# Design review: an antibody Fv against a DUF1851 domain-containing protein

The target is a DUF1851 domain-containing protein from Pseudomonas.

Target sequence: MDVIQAIRESWGWVGIDPIEVVGFTGFGNLMIKDGQARYWRLCPETLSCEMIAQTREALDEISKDQAFLRGWYLQPMAEQAEKMLGPLAPGEVYHFVISPVLGGEYDMSNVRCINHVEQIRFCGDLALQIRDLPDGATVRLRVVD

Starting template, an antibody Fv with heavy chain HC and light chain LC, each numbered sequentially: VH: QVQLQESGPGLVAPSQSLSITCTVSGFSLISFDMNWVRQPPGKGLEWLGMIISRRFRFYNSALKSRLSISKDNSKSQVFLKMNSLHTDDTARYYCARDAFLGMDYWGQGTTLTVSS VL: DIVLTQSPASLSASVGETVTITCRASGNLYGAVAWYQQKQGKSPQLLVYYTDYLEDGVPSRFSGSGSGTQYSLKINSLQPDDFGSYYCQHYESQPITFGGGTKLEIK

Computed backbone of the complex, before any changes:
């Protein structure tokens, strides 16, 4: 199962028409080019998928900001994850078991290696289930391997 | 050049509501989480809340029943609303950009005085 | 909520001295700590994030350390520009909280 199909199926409800993954990181952040050559960031950490640049030039400008790159790579956490969990196998990502926006801790006890396609699907399905919940609503998480 | 600028009413009466606007430039508001922090005169920093993406809002536990944070990405603006003001809400109010586990840019702040 | 207790609350020191400010948490922070400097009449500025990562443009005489419930900011060879207030802040979990601050004054 490919990454583009997983994005389309589990995140299509945000309005993305994914054509190409132009970059991804160890925690599964994805930079996605759509059918109109606009650029979207899919972020498992925050359960979000948003268009962040309408042209490649705009994306290049955003990418010069070191603060953006810090949140893109999750550099401190990625370094700790590699030390404690080992390097990623092909097709794997580091994954927050409980998303930080749902109360998960920024801590290695809340991080596992999972398949990247599974992360995309899980996070997209979860983001859809909670999209209309009011702030502070209780969410029951279902762990899926 | 990253800039954040707060604007608010300056002086309000007790029991009324506050609305403060943070206008940002030099970066895309979509790409960053945003915080609100206040500082009473002569006292320390107090976190008020944050907005993560367009969906998730978190608030100071003691104040959450009175606070509302929202943003308009197309206008590059973040909004803080606070209801039922008390004189204890007198403070300088800051917005700050979150750069993954740290607030790297802060506005200069705007002072709110709550007085009869 | 996690409570952060900074010590000392105030500190007098001379240019050239080395000082250490501590931040003790009511619960394990797992390294999720930032440090800020606030000069009189100015907005806070980020110095250190995630325990010991130095923000760009911050002089290397600043350093962070710690683990668990105890974290520190060290300033080697104080410069005149280093006097002001310092705050720790955690982001281990919601809500985020700040420490009470440490005022660093010239002796």
């Amino acid at each position: 199962m490919d990454v583009i199909q997983a994005i389309r199926e589990s995140w299509g409800w945000v309005g993305i028409d994914p054509i190409e993954v132009v970059g991804f990181t160890g925690f599964g952040n994805l930079m996605i080019k759509d059918g109109q050559a606009r650029y979207w960031r899919l972020c498992p950490e925050t359960l979000s998928c948003e268009m962040i640049a309408q042209t490649r030039e705009a994306l290049d400008e955003i990418s010069k900001d070191q603060a953006f790159l810090r949140g893109w790579y999750l550099q401190p956490m990625a370094e700790q994850a590699e030390k404690m969990l080992g390097p990623l196998a092909p097709g794997e990502v580091y994954h927050f078991v409980i998303s930080p926006v749902l109360g998960g801790e920024y801590d290695m006890s809340n991080v596992r290696c999972i398949n990247h396609v599974e992360q995309i699907r899980f996070c997209g399905d979860l983001a859809l289930q909670i999209r209309d919940l009011p702030d502070g609503a209780t969410v029951r998480l279902r762990v899926v391997d | 050049q990253v800039q954040l600028q707060e604007s608010g009413p300056g002086l309000v009466a007790p029991s009324q509501s506050l609305s403060i606007t943070c206008t940002v430039s030099g970066f895309s508001l979509i790409s960053f989480d945003m915080n609100w922090v206040r500082q009473p005169p002569g006292k320390g920093l107090e976190w008020l809340g944050m907005i993560i993406s367009r969906r998730f809002r978190f608030y100071n536990s003691a104040l959450k029943s009175r606070l509302s944070i929202s943003k308009d990405n197309s206008k590059s603006q973040v909004f803080l609303k606070m209801n039922s003001l008390h004189t204890d809400d007198t403070a300088r109010y800051y917005c700050a950009r979150d750069a993954f586990l740290g607030m790297d840019y802060w506005g200069q702040g705007t002072t709110l005085t709550v007085s009869s | 909520d996690i409570v952060l207790t900074q010590s000392p609350a105030s500190l007098s020191a001379s240019v050239g001295e080395t000082v250490t400010i501590t931040c003790r948490a009511s619960g394990n922070l797992y390294g999720a700590v930032a440090w800020y400097q606030q000069k009189q009449g100015k907005s806070p500025q980020l110095l250190v994030y995630y325990t010991d990562y130095l923000e760009d443009g911050v002089p290397s005489r600043f350093s962070g350390s710690g683990s668990g419930t105890q974290y520190s900011l060290k300033i080697n060879s104080l410069q005149p520009d280093d006097f002001g207030s310092y705050y720790c802040q955690h982001y281990e979990s919601q809500p985020i909280t700040f420490g009470g601050g440490t005022k660093l004054e010239i002796k």

Every structure here is computed, and the binding outcomes are read from how those predicted interfaces score, so nothing has been measured.

## 1. HC Ile52 and HC Phe100

With histidine in place of Ile52 and serine in place of Phe100, both on HC, the candidate's affinity is estimated to be far lower than the template's. The template stays. Ile52, in CDR-H2, rests on the target's Thr46 and Val101. Phe100, in CDR-H3, covers Arg70, Gly71, Leu74, Pro76, Met77 and Tyr106. The model gives no trustworthy placement for either new side chain, so their contacts can't be read. A likely reason is that both swaps trade greasy surface for polarity, though the pair can't be split.

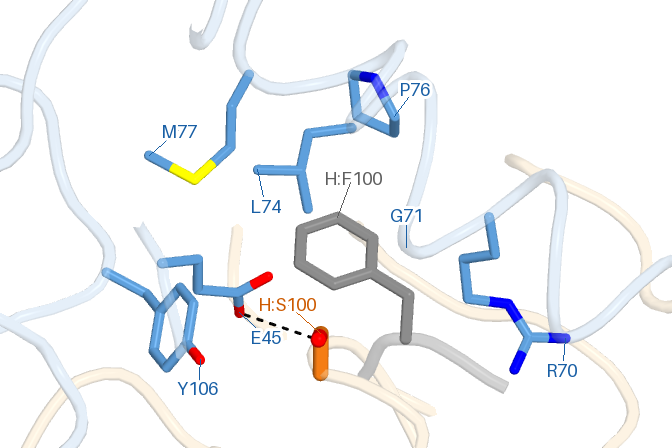
Serine in place of HC Phe100, with the old side chain gray, the new one orange and target residues including Arg70, Leu74, Met77 and Tyr106 blue. Dashes in these pictures mark polar contacts in a single prediction; the text follows the consensus of the predictions, so the two can differ.

## 2. HC Ser53 and LC Glu55

Tried arginine in place of HC Ser53 with serine in place of LC Glu55; binding drops sharply, per model. The template stays. Ser53, in CDR-H2, only grazes the target's Ser48 and Glu50. Arginine there reaches Thr46 but sits near Arg41, another positive charge. In CDR-L2, Glu55 forms a salt bridge with the target's Arg70, and serine finds no steady partner. HC Arg55 also loses its hydrogen bond to the backbone of Ala127. The charge changes plausibly hurt at both sites, but the share of each is unknown.

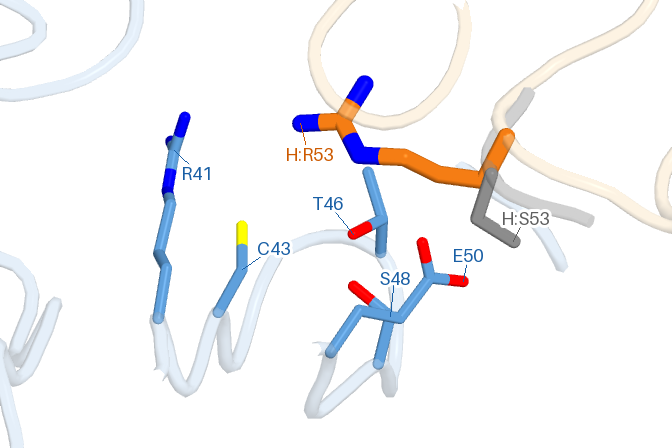
Arginine in place of HC Ser53, near the target's Arg41, Thr46, Ser48 and Glu50.

## 3. HC Ile30 and LC Tyr49

Computed for glycine in place of HC Ile30 with tryptophan in place of LC Tyr49: essentially unaltered binding. The template stays as it was. Ile30, in CDR-H1, lies against the target's Glu50 and Ile52, while glycine leaves only a faint touch. Tyr49, a light-chain framework residue, contacts Arg70 and Pro76 and hydrogen-bonds to Arg70. Tryptophan keeps the contact and loses the bond. HC Ser28 picks up a hydrogen bond to the backbone of Ile52. Tryptophan's broad aromatic face may help offset the losses, but a paired result can't show that either swap is neutral alone.

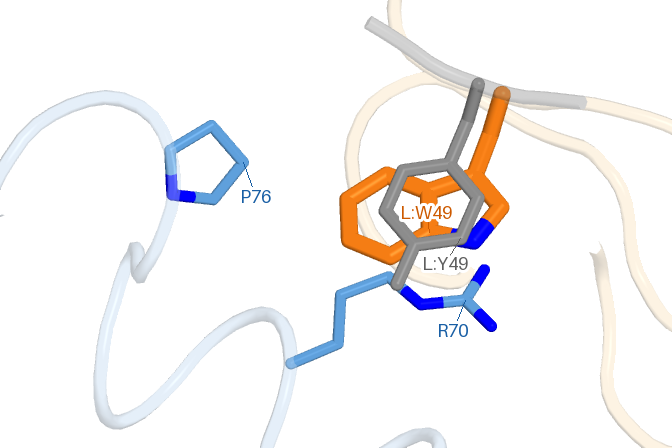
Tryptophan in place of LC Tyr49, beside the target's Arg70 and Pro76.

## 4. HC Phe56 and LC Tyr30

The combination of leucine in place of HC Phe56 and lysine in place of LC Tyr30 is likely a large setback. The template stays. Phe56, in CDR-H2, rests on the target's Val101 and Ile130; Tyr30, in CDR-L1, lies against Asp107. Neither replacement is placed reliably by the model. Lysine's charge is opposite to that of Asp107, so simple charge doesn't account for the result. The loss of aromatic bulk at either position might, but the contacts don't settle it.

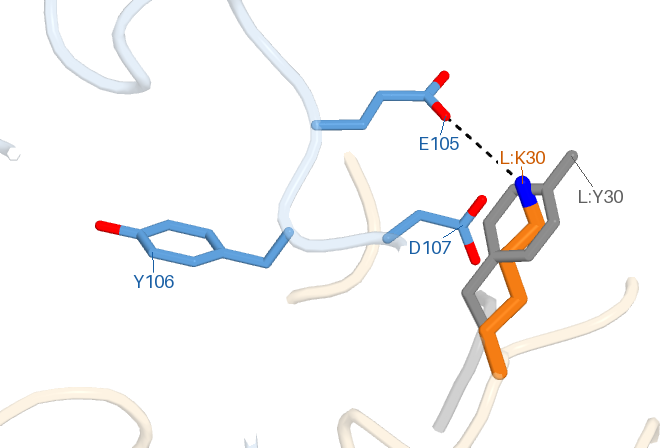
Lysine in place of LC Tyr30, near the target's Glu105, Tyr106 and Asp107.

## 5. LC Gln94 and LC Ile96

Logged for arginine in place of Gln94 and tryptophan in place of Ile96, both in CDR-L3, against the template: better, by prediction. The candidate becomes the new template. Neither original residue holds a steady contact with the target. Arg94 now hydrogen-bonds through its side chain to the backbone of Pro100 and to Tyr106, and Trp96 lies against Tyr106. HC Phe100 gives up its own contact with Tyr106. The gain probably comes from polar and aromatic contacts where there were none, with the credit shared between the swaps.

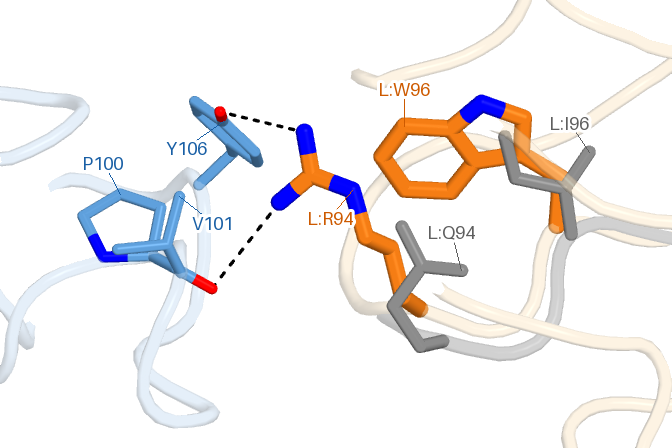
Arginine in place of LC Gln94 and tryptophan in place of LC Ile96, near the target's Pro100, Val101 and Tyr106.

## 6. HC Ser53 and HC Phe100

If arginine in place of Ser53 and leucine in place of Phe100, both on HC, are introduced, the predicted verdict for binding is severe impairment. The template stays. Arg53 settles against the target's Thr46. Leu100 touches Leu74 and Tyr106 but gives up Arg70, Gly71, Pro76 and Met77. The whole pose shifts, and HC Ile30 loses Glu50 and Ile52. Leucine is greasy but smaller than phenylalanine and not aromatic, which may be why it covers less here. Arg53 could also be contributing.

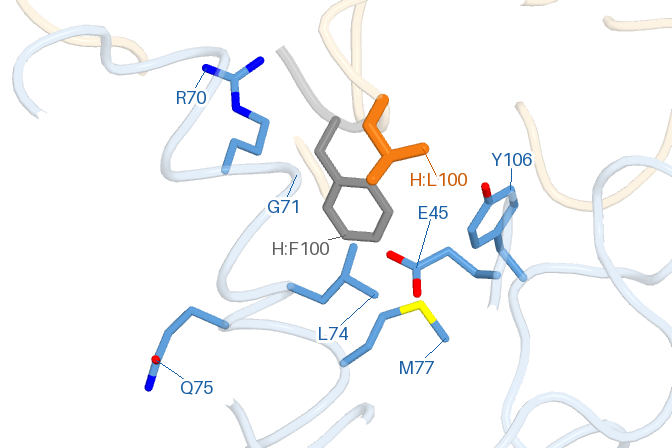
Leucine in place of HC Phe100, among target residues including Arg70, Gly71, Leu74, Met77 and Tyr106.

## 7. HC Arg54

For the candidate with lysine in place of HC Arg54, affinity is estimated to be close to the template's. The template is kept. Arg54, in CDR-H2, pairs with the target's Glu50 through a salt bridge and a hydrogen bond from its own backbone. Lysine makes only slight contact with Glu50. Nearby, HC Phe100 regains Tyr106, while HC Leu101 trades Tyr106 for Pro76. Since this swap stands alone, it suggests that the full pairing with Glu50 isn't essential, at least while a positive charge remains.

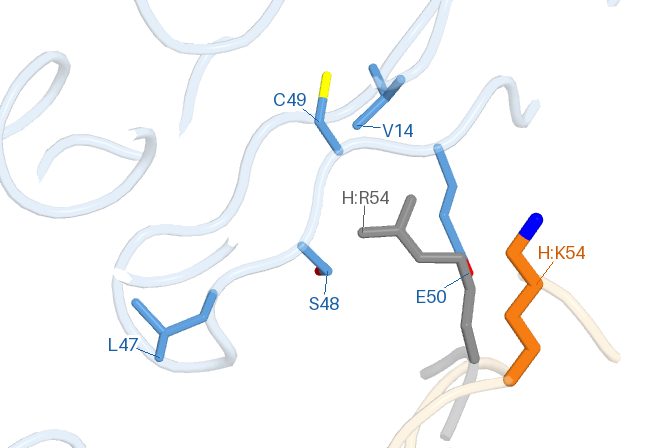
Lysine in place of HC Arg54, near the target's Leu47, Ser48 and Glu50.

## 8. HC Arg55 and HC Phe56

Tried lysine in place of Arg55 with asparagine in place of Phe56, both in CDR-H2; binding falls a long way, per model. The template stays. Arg55 lies on the target's Arg131, and its side chain hydrogen-bonds to the backbone of Ile130. Phe56 is buried against Leu47, Val101 and Ile130. The model can't place either new residue with confidence. Asparagine is small and polar, a poor match for that greasy surface, which may explain part of the loss. Lysine's effect can't be separated.

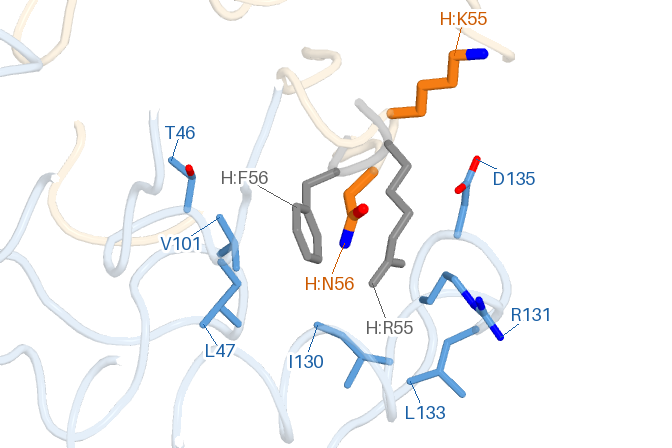
Lysine in place of HC Arg55 and asparagine in place of HC Phe56, near target residues including Leu47, Val101, Ile130 and Arg131.

## 9. HC Phe100 and LC Glu92

Computed for isoleucine in place of HC Phe100 with tyrosine in place of LC Glu92: much weaker binding. The template stays. Isoleucine keeps only Gly71 of the surface that Phe100 covers. Glu92, in CDR-L3, sits close to the like-charged Glu105 and Asp107, while its backbone hydrogen-bonds to that of Tyr106. Tyr92 keeps the backbone bond, contacts both acids and gains a hydrogen bond to Asp107. HC Ala99 also loses its backbone hydrogen bond to Arg70. The light-chain contacts look sound, so the smaller, non-aromatic residue at HC 100 is the likelier source of trouble, though the pair doesn't prove it.

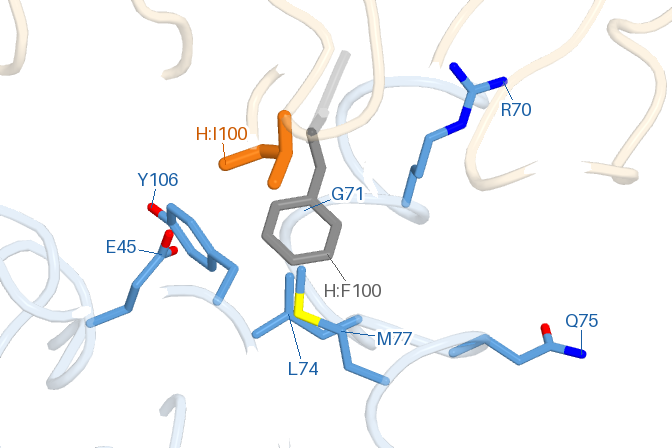
Isoleucine in place of HC Phe100, among target residues including Arg70, Gly71, Leu74, Met77 and Tyr106.

## 10. LC Glu92

Serine in place of LC Glu92 is likely an improvement, and the candidate becomes the new template. The original glutamate places a negative charge near the target's Glu105 and Asp107. Serine drops that charge and the contact with Glu105, but keeps the backbone-to-backbone hydrogen bond with Tyr106. HC Phe100 also regains Tyr106. Because the swap is made alone, the predicted gain belongs to it, and relief from like-charge repulsion is the natural inference.

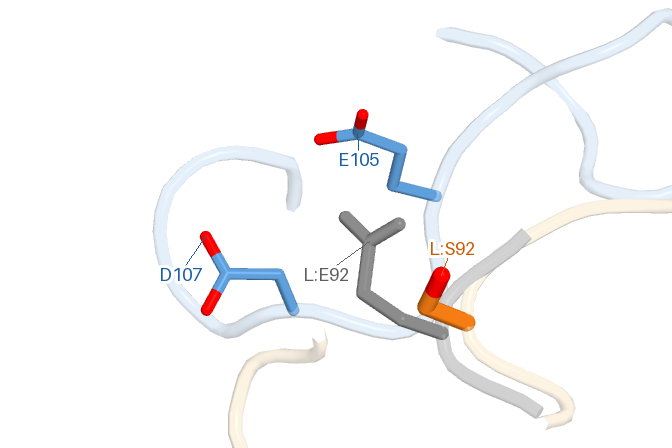
Serine in place of LC Glu92, near the target's Glu105 and Asp107.

## 11. HC Phe32 and HC Ser53

Logged for tryptophan in place of Phe32 and leucine in place of Ser53, both on HC, against the template: far worse, by prediction. The template stays. Trp32, in CDR-H1, still covers the target's Ala67 and Phe68, as Phe32 does. Leu53 brushes Thr46 and Ser48, no firmer a hold than serine's. Around them, HC Ile30 loses Glu50, HC Ser31 loses its backbone hydrogen bond to Arg41, and HC Arg55 loses Arg131, while HC Arg54 gains a salt bridge with Glu50. Both new side chains are larger, and crowding is possible, but the contacts don't really explain so large a drop.

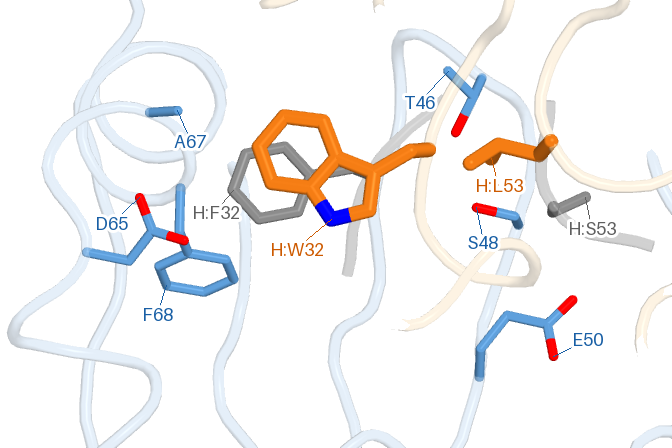
Tryptophan in place of HC Phe32 and leucine in place of HC Ser53, near target residues including Thr46, Ser48, Ala67 and Phe68.

## 12. LC Arg94

If phenylalanine in place of LC Arg94 is introduced, the predicted verdict for binding is severe impairment. The template stays. Arg94 holds the backbone of Pro100 and the residue Tyr106 through side-chain hydrogen bonds. Phenylalanine merely skims Pro100, and LC Ser93 loses its contact with Glu105. The swap stands alone, so the loss is its own. The likely reason is simple: phenylalanine's side chain can't hydrogen-bond as arginine's does.

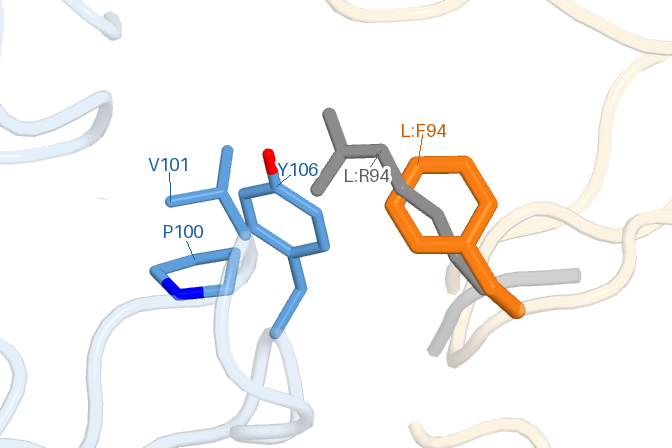
Phenylalanine in place of LC Arg94, near the target's Pro100, Val101 and Tyr106.

## 13. HC Ala99 and LC Trp96

For the candidate with asparagine in place of HC Ala99 and glutamine in place of LC Trp96, affinity is estimated to be far lower than the template's. The template stays. Ala99, in CDR-H3, nestles on the target's Ala67, and its backbone hydrogen-bonds to Arg70. Asparagine instead bonds through its side chain to the backbone of Ala67 and touches Gly71. Gln96 loses the contact with Tyr106 that Trp96 provides. Loss of that aromatic contact may matter, but the bulkier, polar residue at HC 99 is an equally open explanation.

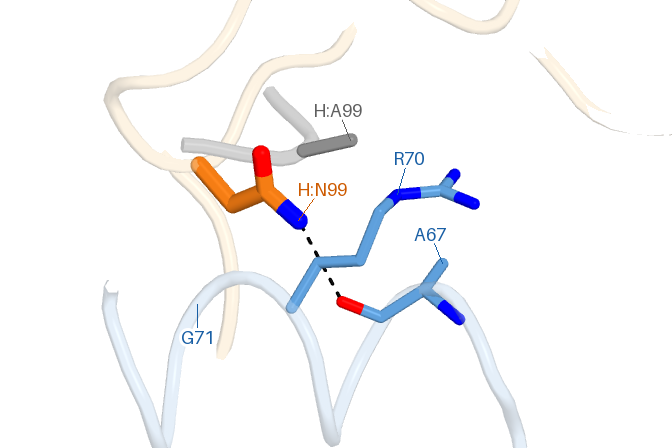
Asparagine in place of HC Ala99, near the target's Ala67, Arg70 and Gly71.

## 14. HC Ile52 and HC Arg54

Tried leucine in place of Ile52 with leucine in place of Arg54, both in CDR-H2; binding drops sharply, per model. The template stays. Leu52 loses Thr46 and keeps only a light touch on Val101. Leu54 makes more contact with Glu50 than the arginine does in this template, but without any charge to match it. HC Arg55 also lets go of the backbone of Ala127. A greasy side chain against an acid is a plausible weakness, as is the poorer contact at HC 52.

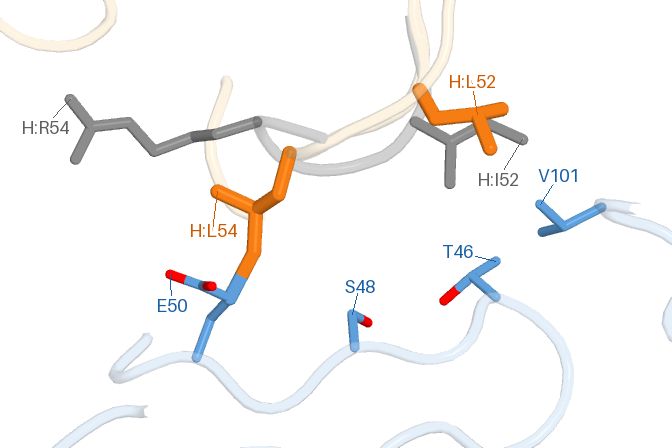
Leucine in place of HC Ile52 and of HC Arg54, near the target's Thr46, Ser48, Glu50 and Val101.

## 15. HC Phe32 and HC Ala99

Computed for tyrosine in place of Phe32 with glutamine in place of Ala99, both on HC: much weaker binding. The template stays. Tyr32 keeps the target's Ala67 but loses Phe68. Gln99 moves onto Gly71, giving up both Ala67 and the backbone hydrogen bond to Arg70. HC Ser31 loses its backbone bond to Arg41 as well. Glutamine is much larger than alanine and may disturb this close contact, but tyrosine's added polarity can't be ruled out.

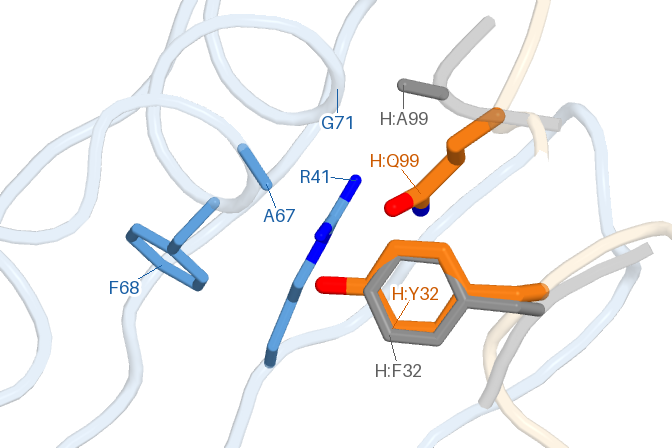
Tyrosine in place of HC Phe32 and glutamine in place of HC Ala99, with the old binder laid onto the new pose near the target's Arg41, Ala67, Phe68 and Gly71.

## 16. LC Tyr91 and LC Ser92

The combination of glutamine in place of Tyr91 and leucine in place of Ser92, both in CDR-L3, is likely an improvement, and the candidate becomes the template. Gln91 touches the target's Tyr106 as lightly as Tyr91 does. Leu92 keeps the backbone-to-backbone hydrogen bond with Tyr106 and adds contact with Glu105. An uncharged side chain that regains this contact without repulsion may be the reason, though the swaps aren't tested apart.

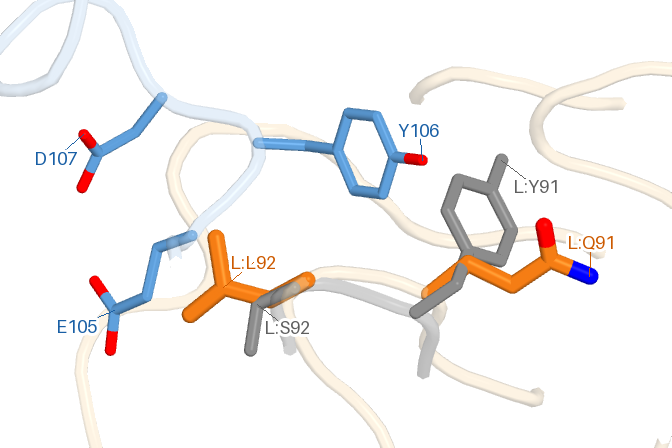
Leucine in place of LC Ser92 and glutamine in place of LC Tyr91, near the target's Glu105, Tyr106 and Asp107.

## The overall best

The best design is the template after candidate 16. It carries Gln91, Leu92, Arg94 and Trp96 on LC, with HC unchanged, and is predicted to bind far better than the starting Fv.

Best design: VH: QVQLQESGPGLVAPSQSLSITCTVSGFSLISFDMNWVRQPPGKGLEWLGMIISRRFRFYNSALKSRLSISKDNSKSQVFLKMNSLHTDDTARYYCARDAFLGMDYWGQGTTLTVSS VL: DIVLTQSPASLSASVGETVTITCRASGNLYGAVAWYQQKQGKSPQLLVYYTDYLEDGVPSRFSGSGSGTQYSLKINSLQPDDFGSYYCQHQLSRPWTFGGGTKLEIK

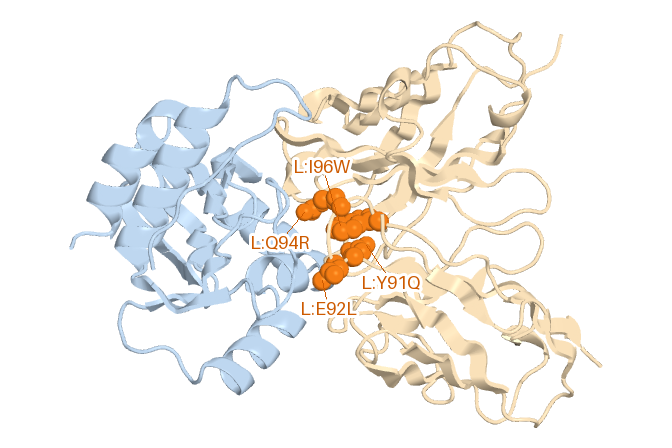
The whole complex, with the target pale blue, the binder pale orange and the side chains that differ from the start shown as orange spheres.

## What this target wants from a binder

The predictions favor a large aromatic at HC 100, over the target's Arg70, Leu74, Pro76 and Met77. Serine, leucine and isoleucine all fare far worse there, though always beside another swap. They also favor keeping Phe56 and Ile52 against the greasy patch around Val101, Phe32 on Ala67 and Phe68, and small Ala99 on Ala67. Every replacement tried at these positions sits in a losing pair, so the evidence is consistent but not isolated.

On the light chain, position 94 wants a side chain that can hydrogen-bond to Pro100's backbone and to Tyr106. Arginine suits it, and phenylalanine alone is costly. Tryptophan at 96 offers aromatic contact with Tyr106. Position 92 faces Glu105 and Asp107, so avoid a negative charge: serine alone improves on glutamate, and leucine does better still alongside Gln91. Glu55 is worth keeping opposite Arg70, on the evidence of one paired loss.

HC 53 is best left as serine, since arginine and leucine appear only in losing pairs. HC 54 accepts lysine, so there is some freedom there while the positive charge stays near Glu50.